A glutamate on the YrhB family protein from Comamonadaceae sits directly beside a leucine, setting a negative charge at the edge of a hydrophobic patch. The binder aimed at this site is an antibody Fv. All structures and binding effects here come from computer modelling, and none is measured.

Target sequence: MIDYIEALRIAENYVQHLAEVANDDFQIILEDTKEVEKGWLFFFNTSEFIKSGNQLYALAGNGPFLVRRNADVCQLPSSPDWKEVLDIID

Starting binder: VH: QVQLVQSGAEVKKPGASVKVSCRASGYTFTEYLIHWVRQAPGQGLEWMGWSFSYNGETNYTQKFQGRVTLTTDTSINTAYMELSRLRPDDTAVYYCARLHTVRREDDDDDPWGQGTLVTVSS VL: QSVLTQPPSASGSPGQSVTISCTGTSNDFEGSDDVSWYQHHPGKAPKLMIYEVSKRPSGVPDRFSGSKSGNTASLTVSGLQAEDEADYYCNSPIYPQHRVFGGGTKLTVL

Structure prediction before any mutation:
Amino acid sequence: MIDYIEALRIAENYVQHLAEVANDDFQIILEDTKEVEKGWLFFFNTSEFIKSGNQLYALAGNGPFLVRRNADVCQLPSSPDWKEVLDIID
Amino acid sequence: QVQLVQSGAEVKKPGASVKVSCRASGYTFTEYLIHWVRQAPGQGLEWMGWSFSYNGETNYTQKFQGRVTLTTDTSINTAYMELSRLRPDDTAVYYCARLHTVRREDDDDDPWGQGTLVTVSS
Amino acid sequence: QSVLTQPPSASGSPGQSVTISCTGTSNDFEGSDDVSWYQHHPGKAPKLMIYEVSKRPSGVPDRFSGSKSGNTASLTVSGLQAEDEADYYCNSPIYPQHRVFGGGTKLTVL
Repeated sequence: MIDYIEALRIAENYVQHLAEVANDDFQIILEDTKEVEKGWLFFFNTSEFIKSGNQLYALAGNGPFLVRRNADVCQLPSSPDWKEVLDIID
Repeated sequence: QVQLVQSGAEVKKPGASVKVSCRASGYTFTEYLIHWVRQAPGQGLEWMGWSFSYNGETNYTQKFQGRVTLTTDTSINTAYMELSRLRPDDTAVYYCARLHTVRREDDDDDPWGQGTLVTVSS
Repeated sequence: QSVLTQPPSASGSPGQSVTISCTGTSNDFEGSDDVSWYQHHPGKAPKLMIYEVSKRPSGVPDRFSGSKSGNTASLTVSGLQAEDEADYYCNSPIYPQHRVFGGGTKLTVL
């Protein structure tokens, strides 16, 4: 079973991969991270939006992702709300 | 039990710097942000910034960019706030706090330090 | 002026209910599930009363409740007691600052 710091390392690597695919610069929103029963839910956006708050740089459709306590990464959709999705997935 | 214990009151002249310490105990220091909040006499609470001891990352409000430095020393579980070029309107009680930034299912409290009065007068 | 607006004061008689509002205009606040309320008695550290909009920490009486609709979060204090006289602050993540306190509300128990 991993701890939060290990989950954060996994999440950083995952977001780095998403950024590379999108040819953009993303960051985890550290203050939005939620620990849930199934693991840790991470939220992210462009580095520019996180820094400036400028909505022109805000991603659309960027659902959060879950890092499970066994280190698996599960991308969630942006809809429906993550609270509903967590009740359905394993 | 979680505790945040701050350094004692300070009296400074305008133009000086002050460094307030915040020693943490009772939890894993590297897993939480430490926030700094101040309250000037007759004013509300004002958020200044946070530091993350895991990787040294910080964030400040624009008001304090260039004057505030937030650091941590993980060997003694201590966070520091240094404010430079002090002015009389920097007179305030300065708090450190572990605000809700990383949630645990069974962790439903935000511990605060006791506050540190910094008085800036000639 | 804070980007989160609270009335500067509120009052009620013992046993009554009072609701304190916290209103923002940003998309970050409208979508936020992370609104907290702090009680601050002068000379003491602030105390968390509500987190995640409506959750109460252990030890906080159930006469304190929170809600949010759109851009307005609310703290309701029912069954007012003398010890409830304090300053109350809402708090939420709002970019770029990442954390913002409302301007505060002084609650007086008459």

Numbering runs sequentially along each chain, and binder residues are marked HC (heavy chain) or LC (light chain). That glutamate, target E31, forms a salt bridge with LC R99, while its neighbour L30 lies against HC W50 and HC F52. Each design is compared with the parent, the best design so far.

## Design 1

HC L33, in CDR-H1, rests against target E31. Could HC L33->T weaken the interaction with the target?

Yes, it is predicted to weaken it, and the parent stays. The complex has no reliable pose. Threonine is shorter and more polar, so it may fill the space beside the glutamate less well.

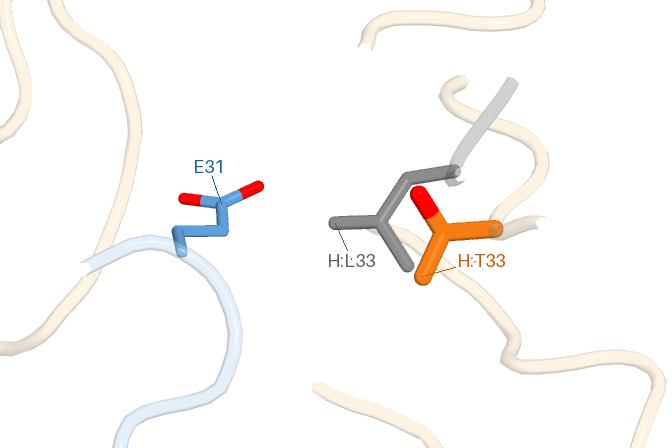
HC L33->T beside target E31, with the old side chain gray, the new one orange and target residues blue. The close-ups each come from a single predicted structure, whose polar contacts are dashed; a bond that most other predictions lack is treated as absent in the text.

## Design 2

HC F52, in CDR-H2, packs against target L8 and L30. HC H35 grazes target E31, and LC D28 has no steady contact. Is binding lost with HC H35->R, HC F52->H and LC D28->S?

Yes, predicted binding declines, so the parent is kept. The pose is uncertain. A polar histidine may suit two leucines poorly, though any of the mutations could be responsible.

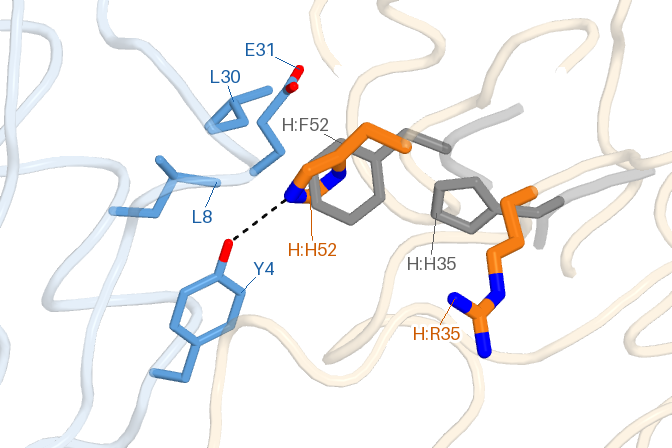
HC F52->H and HC H35->R near target Y4, L8, L30 and E31.

## Design 3

LC Y95, in CDR-L3, lies against target I29, HC H35 skims target E31, and LC N27 makes no lasting contact. So if I introduce HC H35->Q, LC N27->E and LC Y95->F, does binding go down?

Yes, it drops sharply in the model, and the mutations are discarded. No dependable pose emerges. The tyrosine hydroxyl might matter, but its removal is not tested alone.

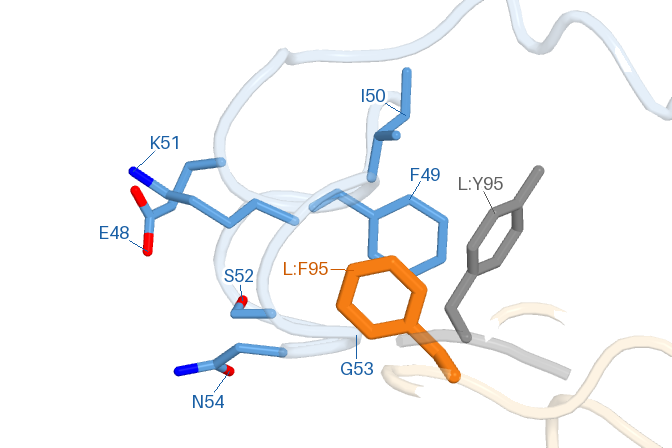
LC Y95->F, laid onto the parent's pose, near target F49, I50, S52 and G53.

## Design 4

HC Y54, in CDR-H2, covers target I5 and L8, while LC Y95 meets target I29. Could HC Y54->E and LC Y95->W weaken the interaction?

Yes, they likely weaken it greatly, and the parent stands. The binder cannot be placed with confidence. Glutamate would put a charge on a hydrophobic helix face, and tryptophan may be too bulky.

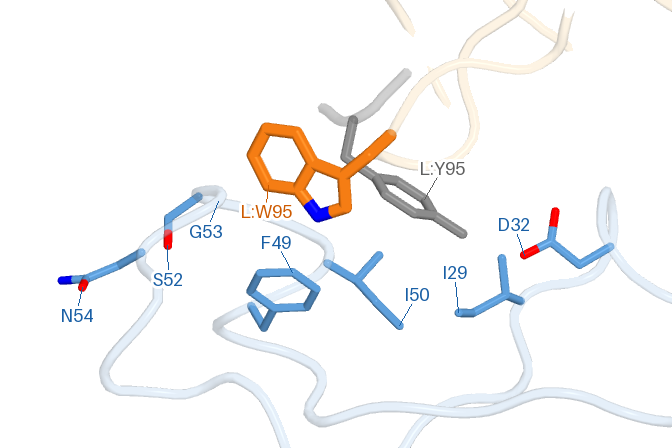
LC Y95->W near target I29, F49 and I50.

## Design 5

HC F52 contacts target L8 and L30, LC Y95 contacts target I29, and LC H98 brushes target E31 and I50. Is binding lost with HC F52->D, LC Y95->S and LC H98->F?

Yes, computed binding falls steeply, leaving the parent in place. The pose is unresolved. Trading two contacting rings for small polar groups plausibly removes much of the hydrophobic packing.

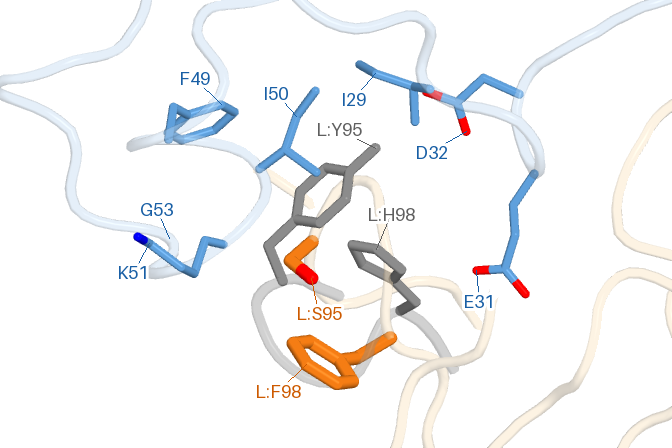
LC Y95->S and LC H98->F, laid onto the parent's pose, near target I29, E31 and I50.

## Design 6

HC Y54 sits on target I5 and L8. In CDR-L3, LC P96 lightly touches target I50, K51 and G53, and LC R99 pairs with target E31. So if I introduce HC Y54->R, LC P96->L and LC R99->Y, does binding go down?

Yes, a large drop is predicted, and nothing carries forward. There is no trustworthy pose to inspect. Tyrosine cannot replace the salt bridge, and the other mutations may disturb packing or loop shape.

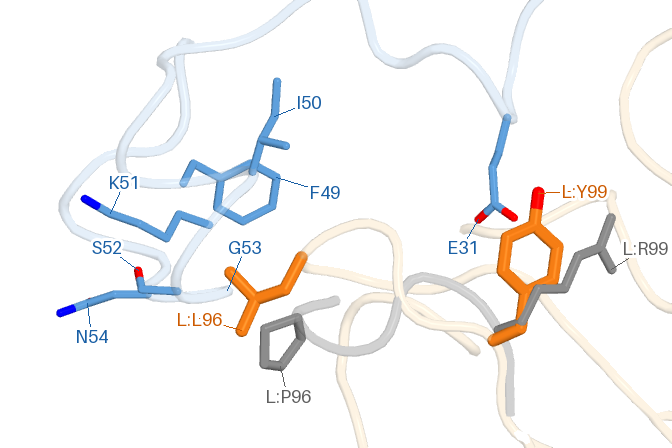
LC P96->L and LC R99->Y, laid onto the parent's pose, near target E31, I50, K51 and G53.

## Design 7

HC E105 in CDR-H3, LC D28 and LC P93 all lack steady contact with the target. Could HC E105->K, LC D28->H and LC P93->R weaken the interaction?

Yes, the model expects it to be far weaker, so the parent remains. The pose becomes uncertain, and the old contacts do not explain why. Losing the proline might reshape CDR-L3.

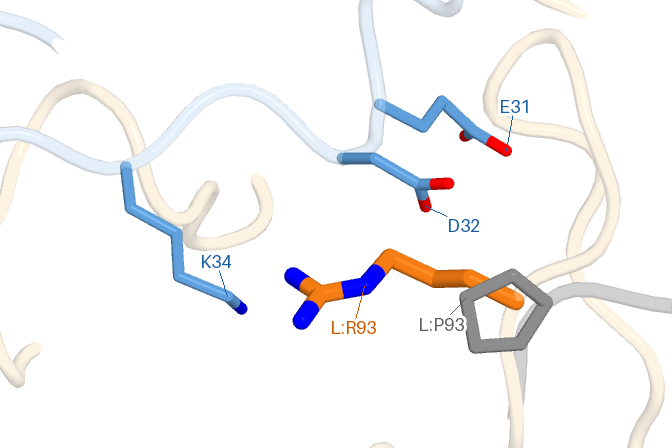
LC P93->R, laid onto the parent's pose, near target E31, D32 and K34.

## Design 8

HC F52 lies on target L8 and L30, LC Y95 leans on target I29, and LC H98 only just reaches target E31 and I50. Is binding lost with HC F52->L, LC Y95->K and LC H98->F?

Yes, predicted binding declines heavily, and the parent is retained. No convincing pose is found. Leucine and lysine both lack the flat faces of the rings they replace, which may loosen the fit.

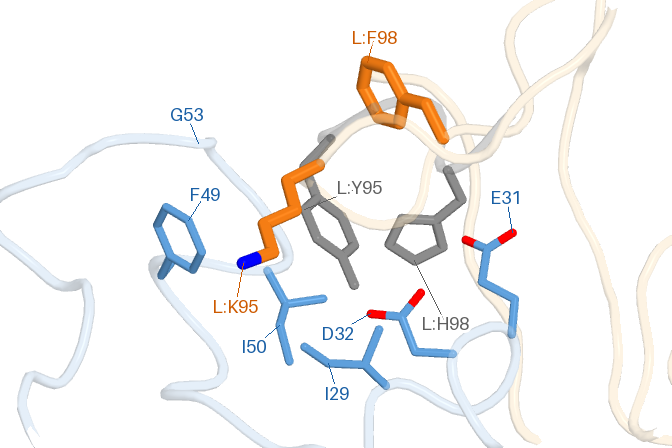
LC Y95->K and LC H98->F near target I29, E31 and I50.

## Design 9

HC N55, in CDR-H2, makes only glancing contact with target E12. So if I introduce HC N55->L, does binding go down?

No, predicted binding goes up, and this design becomes the parent. HC L55 packs against target L8, E12 and L30, probably extending the hydrophobic cover that HC F52 and HC Y54 provide. HC E31 also no longer sits close to the like charge of target D3.

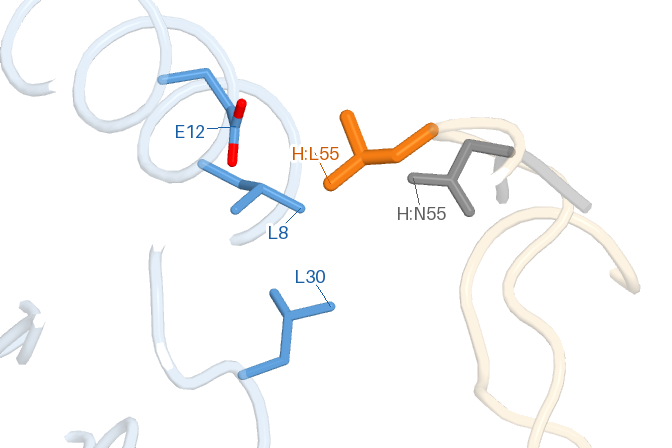
HC N55->L among target L8, E12 and L30.

## Design 10

HC F52 rests on target L8 and L30, and HC V102, in CDR-H3, on target Y4 and T33. LC Y95 now packs against target I29 and F49 and hydrogen-bonds to target N45. Could HC F52->L, HC V102->A and LC Y95->E weaken the interaction?

Yes, they likely weaken it severely, so the parent is unchanged. The model settles on no firm pose. Each mutation trims a packing side chain, and the losses may add up.

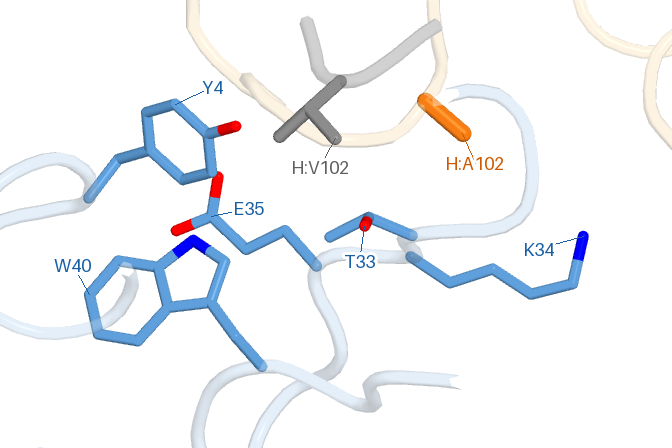
HC V102->A near target Y4, T33 and K34.

## Design 11

HC V102 contacts target Y4 and T33, and HC R104 has no regular partner. LC D33, in CDR-L1, skims target K34 and K83. Is binding lost with HC V102->L, HC R104->F and LC D33->E?

No, the model predicts a large gain, and all these mutations pass into the new parent. HC L102 packs against target K34 and forms a backbone-to-backbone hydrogen bond with target E35. HC F104 settles against target Y4, as does HC R103, which also hydrogen-bonds to it. The longer LC E33 forms a salt bridge with target K83.

Meanwhile, HC T101 loses its packing against target E31, and HC E31 returns to the vicinity of target D3. A better-seated CDR-H3 and the salt bridge probably outweigh these costs, though no single mutation can take the credit.

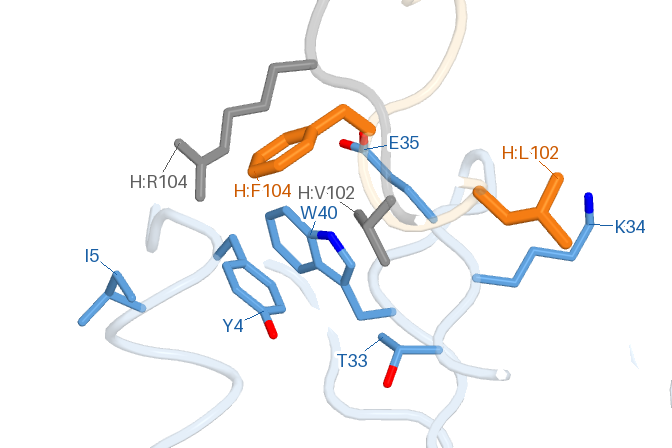
HC V102->L and HC R104->F near target Y4, T33, K34 and E35.

## Design 12

HC E31, in CDR-H1, packs against target I5 and lies near the negatively charged target D3. So if I introduce HC E31->Q, does binding go down?

Yes, it drops in the model, and the parent keeps its glutamate. HC Q31 still touches target I5 and removes the like-charge pairing, but LC R99 loses its packing against target E31. These contacts do not fully explain the decline.

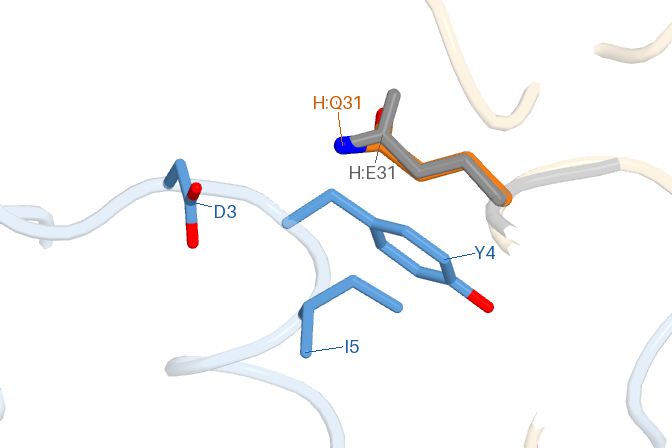
HC E31->Q beside target D3, Y4 and I5.

## Design 13

HC R103 packs against target Y4 and T33 and hydrogen-bonds to target Y4, W40 and the backbone of L30 and T33. HC F52 covers target L8 and L30, and LC Y95 touches target F49. Could HC F52->V, HC R103->I and LC Y95->S weaken the interaction?

Yes, a much weaker interaction is expected, and the parent holds. The pose is unreliable. Isoleucine has no side-chain hydrogen-bond donor, and two aromatic contacts shrink at the same time, so the cause may be shared.

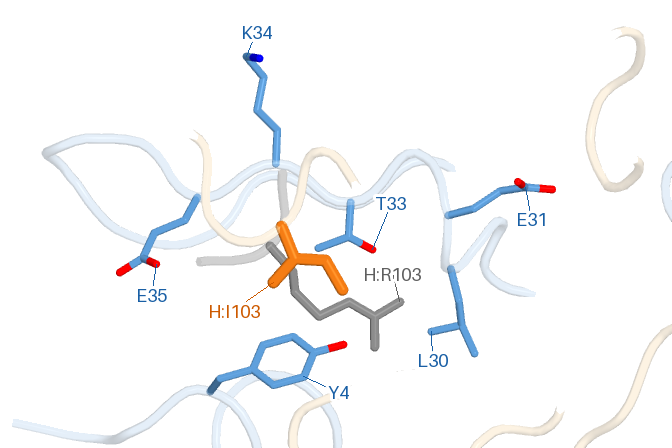
HC R103->I near target Y4, L30 and T33.

## Design 14

HC R103 engages target Y4, L30, T33 and W40. HC E105 now packs against target E35 and hydrogen-bonds to it through the backbone, bringing two negative charges together. Is binding lost with HC R103->W and HC E105->M?

No, predicted binding improves, making this the parent. HC W103 packs against target Y4, L30 and T33. It keeps the hydrogen bonds to target W40 and the L30 backbone, while giving up those to Y4 and T33. HC M105 keeps its backbone bond and lies along target E35, V36 and E37.

Elsewhere, HC W50 gains a hydrogen bond to target E31, and LC E52 a salt bridge with target K34. Broader packing and less repulsion probably both help, but the mutations are not tested separately.

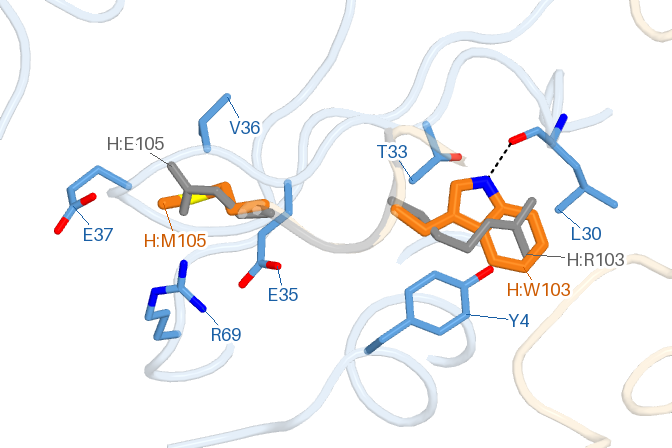
HC R103->W and HC E105->M near target Y4, L30, T33, E35, V36 and E37.

## Design 15

HC F52 packs against target L8 and L30. HC L102 lies against target K34, its backbone bonded to that of target E35. So if I introduce HC F52->M and HC L102->I, does binding go down?

Yes, computed binding plunges, and the parent stays. No clear pose survives. Both replacements are hydrophobic, so shape may be the issue: methionine lacks a ring, and isoleucine branches closer to the backbone.

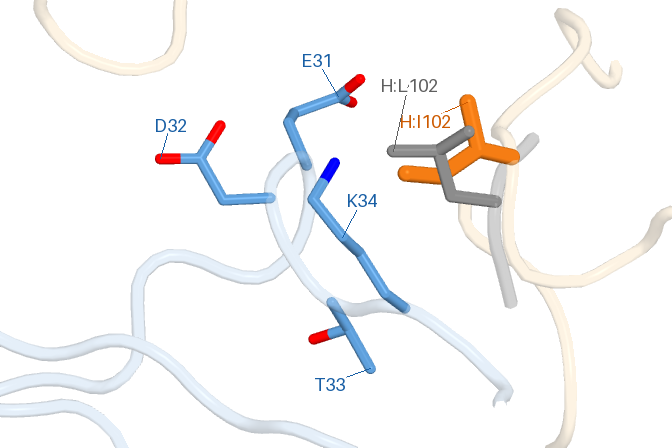
HC L102->I near target T33 and K34.

## Design 16

In CDR-L3, LC P96 packs against target F49 and I50, while LC Q97 touches target I29 and hydrogen-bonds to the backbone of target L30. Could LC P96->M and LC Q97->V weaken the interaction?

Yes, they likely weaken it a great deal, and neither is kept. The binder's placement is uncertain. Methionine may relax a loop that proline stiffens, and valine lacks glutamine's hydrogen-bonding amide.

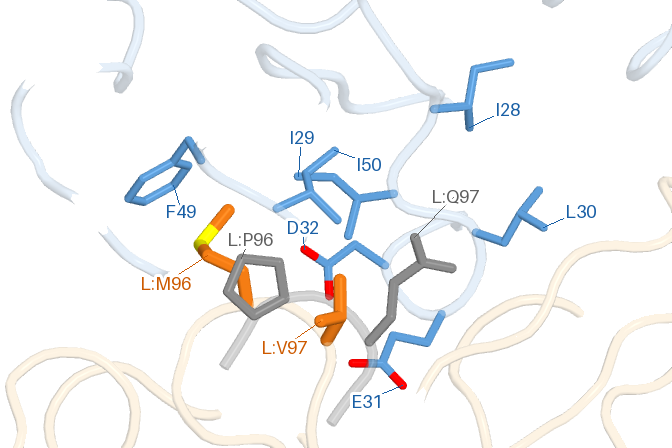
LC P96->M and LC Q97->V near target I29, L30, F49 and I50.

## What the target wants

Design 14 is the best overall, with a confidently modelled interface and far better predicted binding than the start. It carries HC N55->L, HC V102->L, HC R103->W, HC R104->F, HC E105->M and LC D33->E.

Final binder: VH: QVQLVQSGAEVKKPGASVKVSCRASGYTFTEYLIHWVRQAPGQGLEWMGWSFSYLGETNYTQKFQGRVTLTTDTSINTAYMELSRLRPDDTAVYYCARLHTLWFMDDDDDPWGQGTLVTVSS VL: QSVLTQPPSASGSPGQSVTISCTGTSNDFEGSEDVSWYQHHPGKAPKLMIYEVSKRPSGVPDRFSGSKSGNTASLTVSGLQAEDEADYYCNSPIYPQHRVFGGGTKLTVL

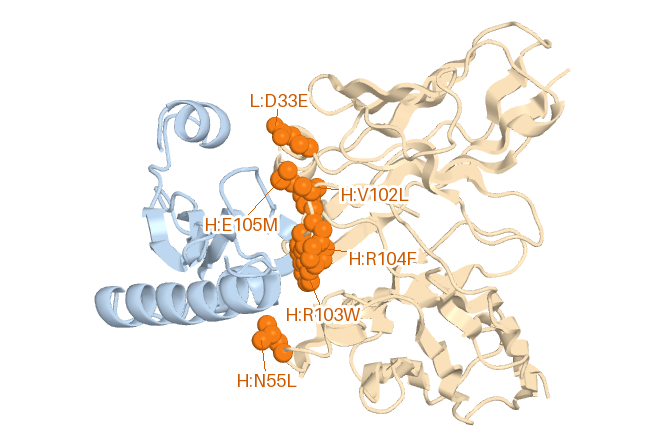
The whole final complex, with the target pale blue, the binder pale orange and side chains that differ from the start as orange spheres.

The predictions favor hydrophobic cover over target I5, L8 and L30, supplied by aromatic rings at HC 50, 52 and 54 and leucine at HC 55. In CDR-H3, they favor aromatics at HC 103 and 104 against target Y4, with leucine at HC 102 and uncharged methionine at HC 105 along the target's K34 to E37 loop.

Charged target residues appear best served by complementary partners: LC R99 for E31, with HC L33 packed alongside, LC E33 for K83, and LC E52 for K34. In CDR-L3, the predictions favor keeping LC Y95, LC P96 and LC Q97, which span target I29, F49, I50, S52 and G53.

They disfavor replacing HC F52, HC Y54, LC Y95 or the CDR-L3 prolines, although those changes are only ever tested alongside others. The single mutations argue more directly against shrinking HC L33 to threonine or neutralizing HC E31 with glutamine, despite the like charge nearby.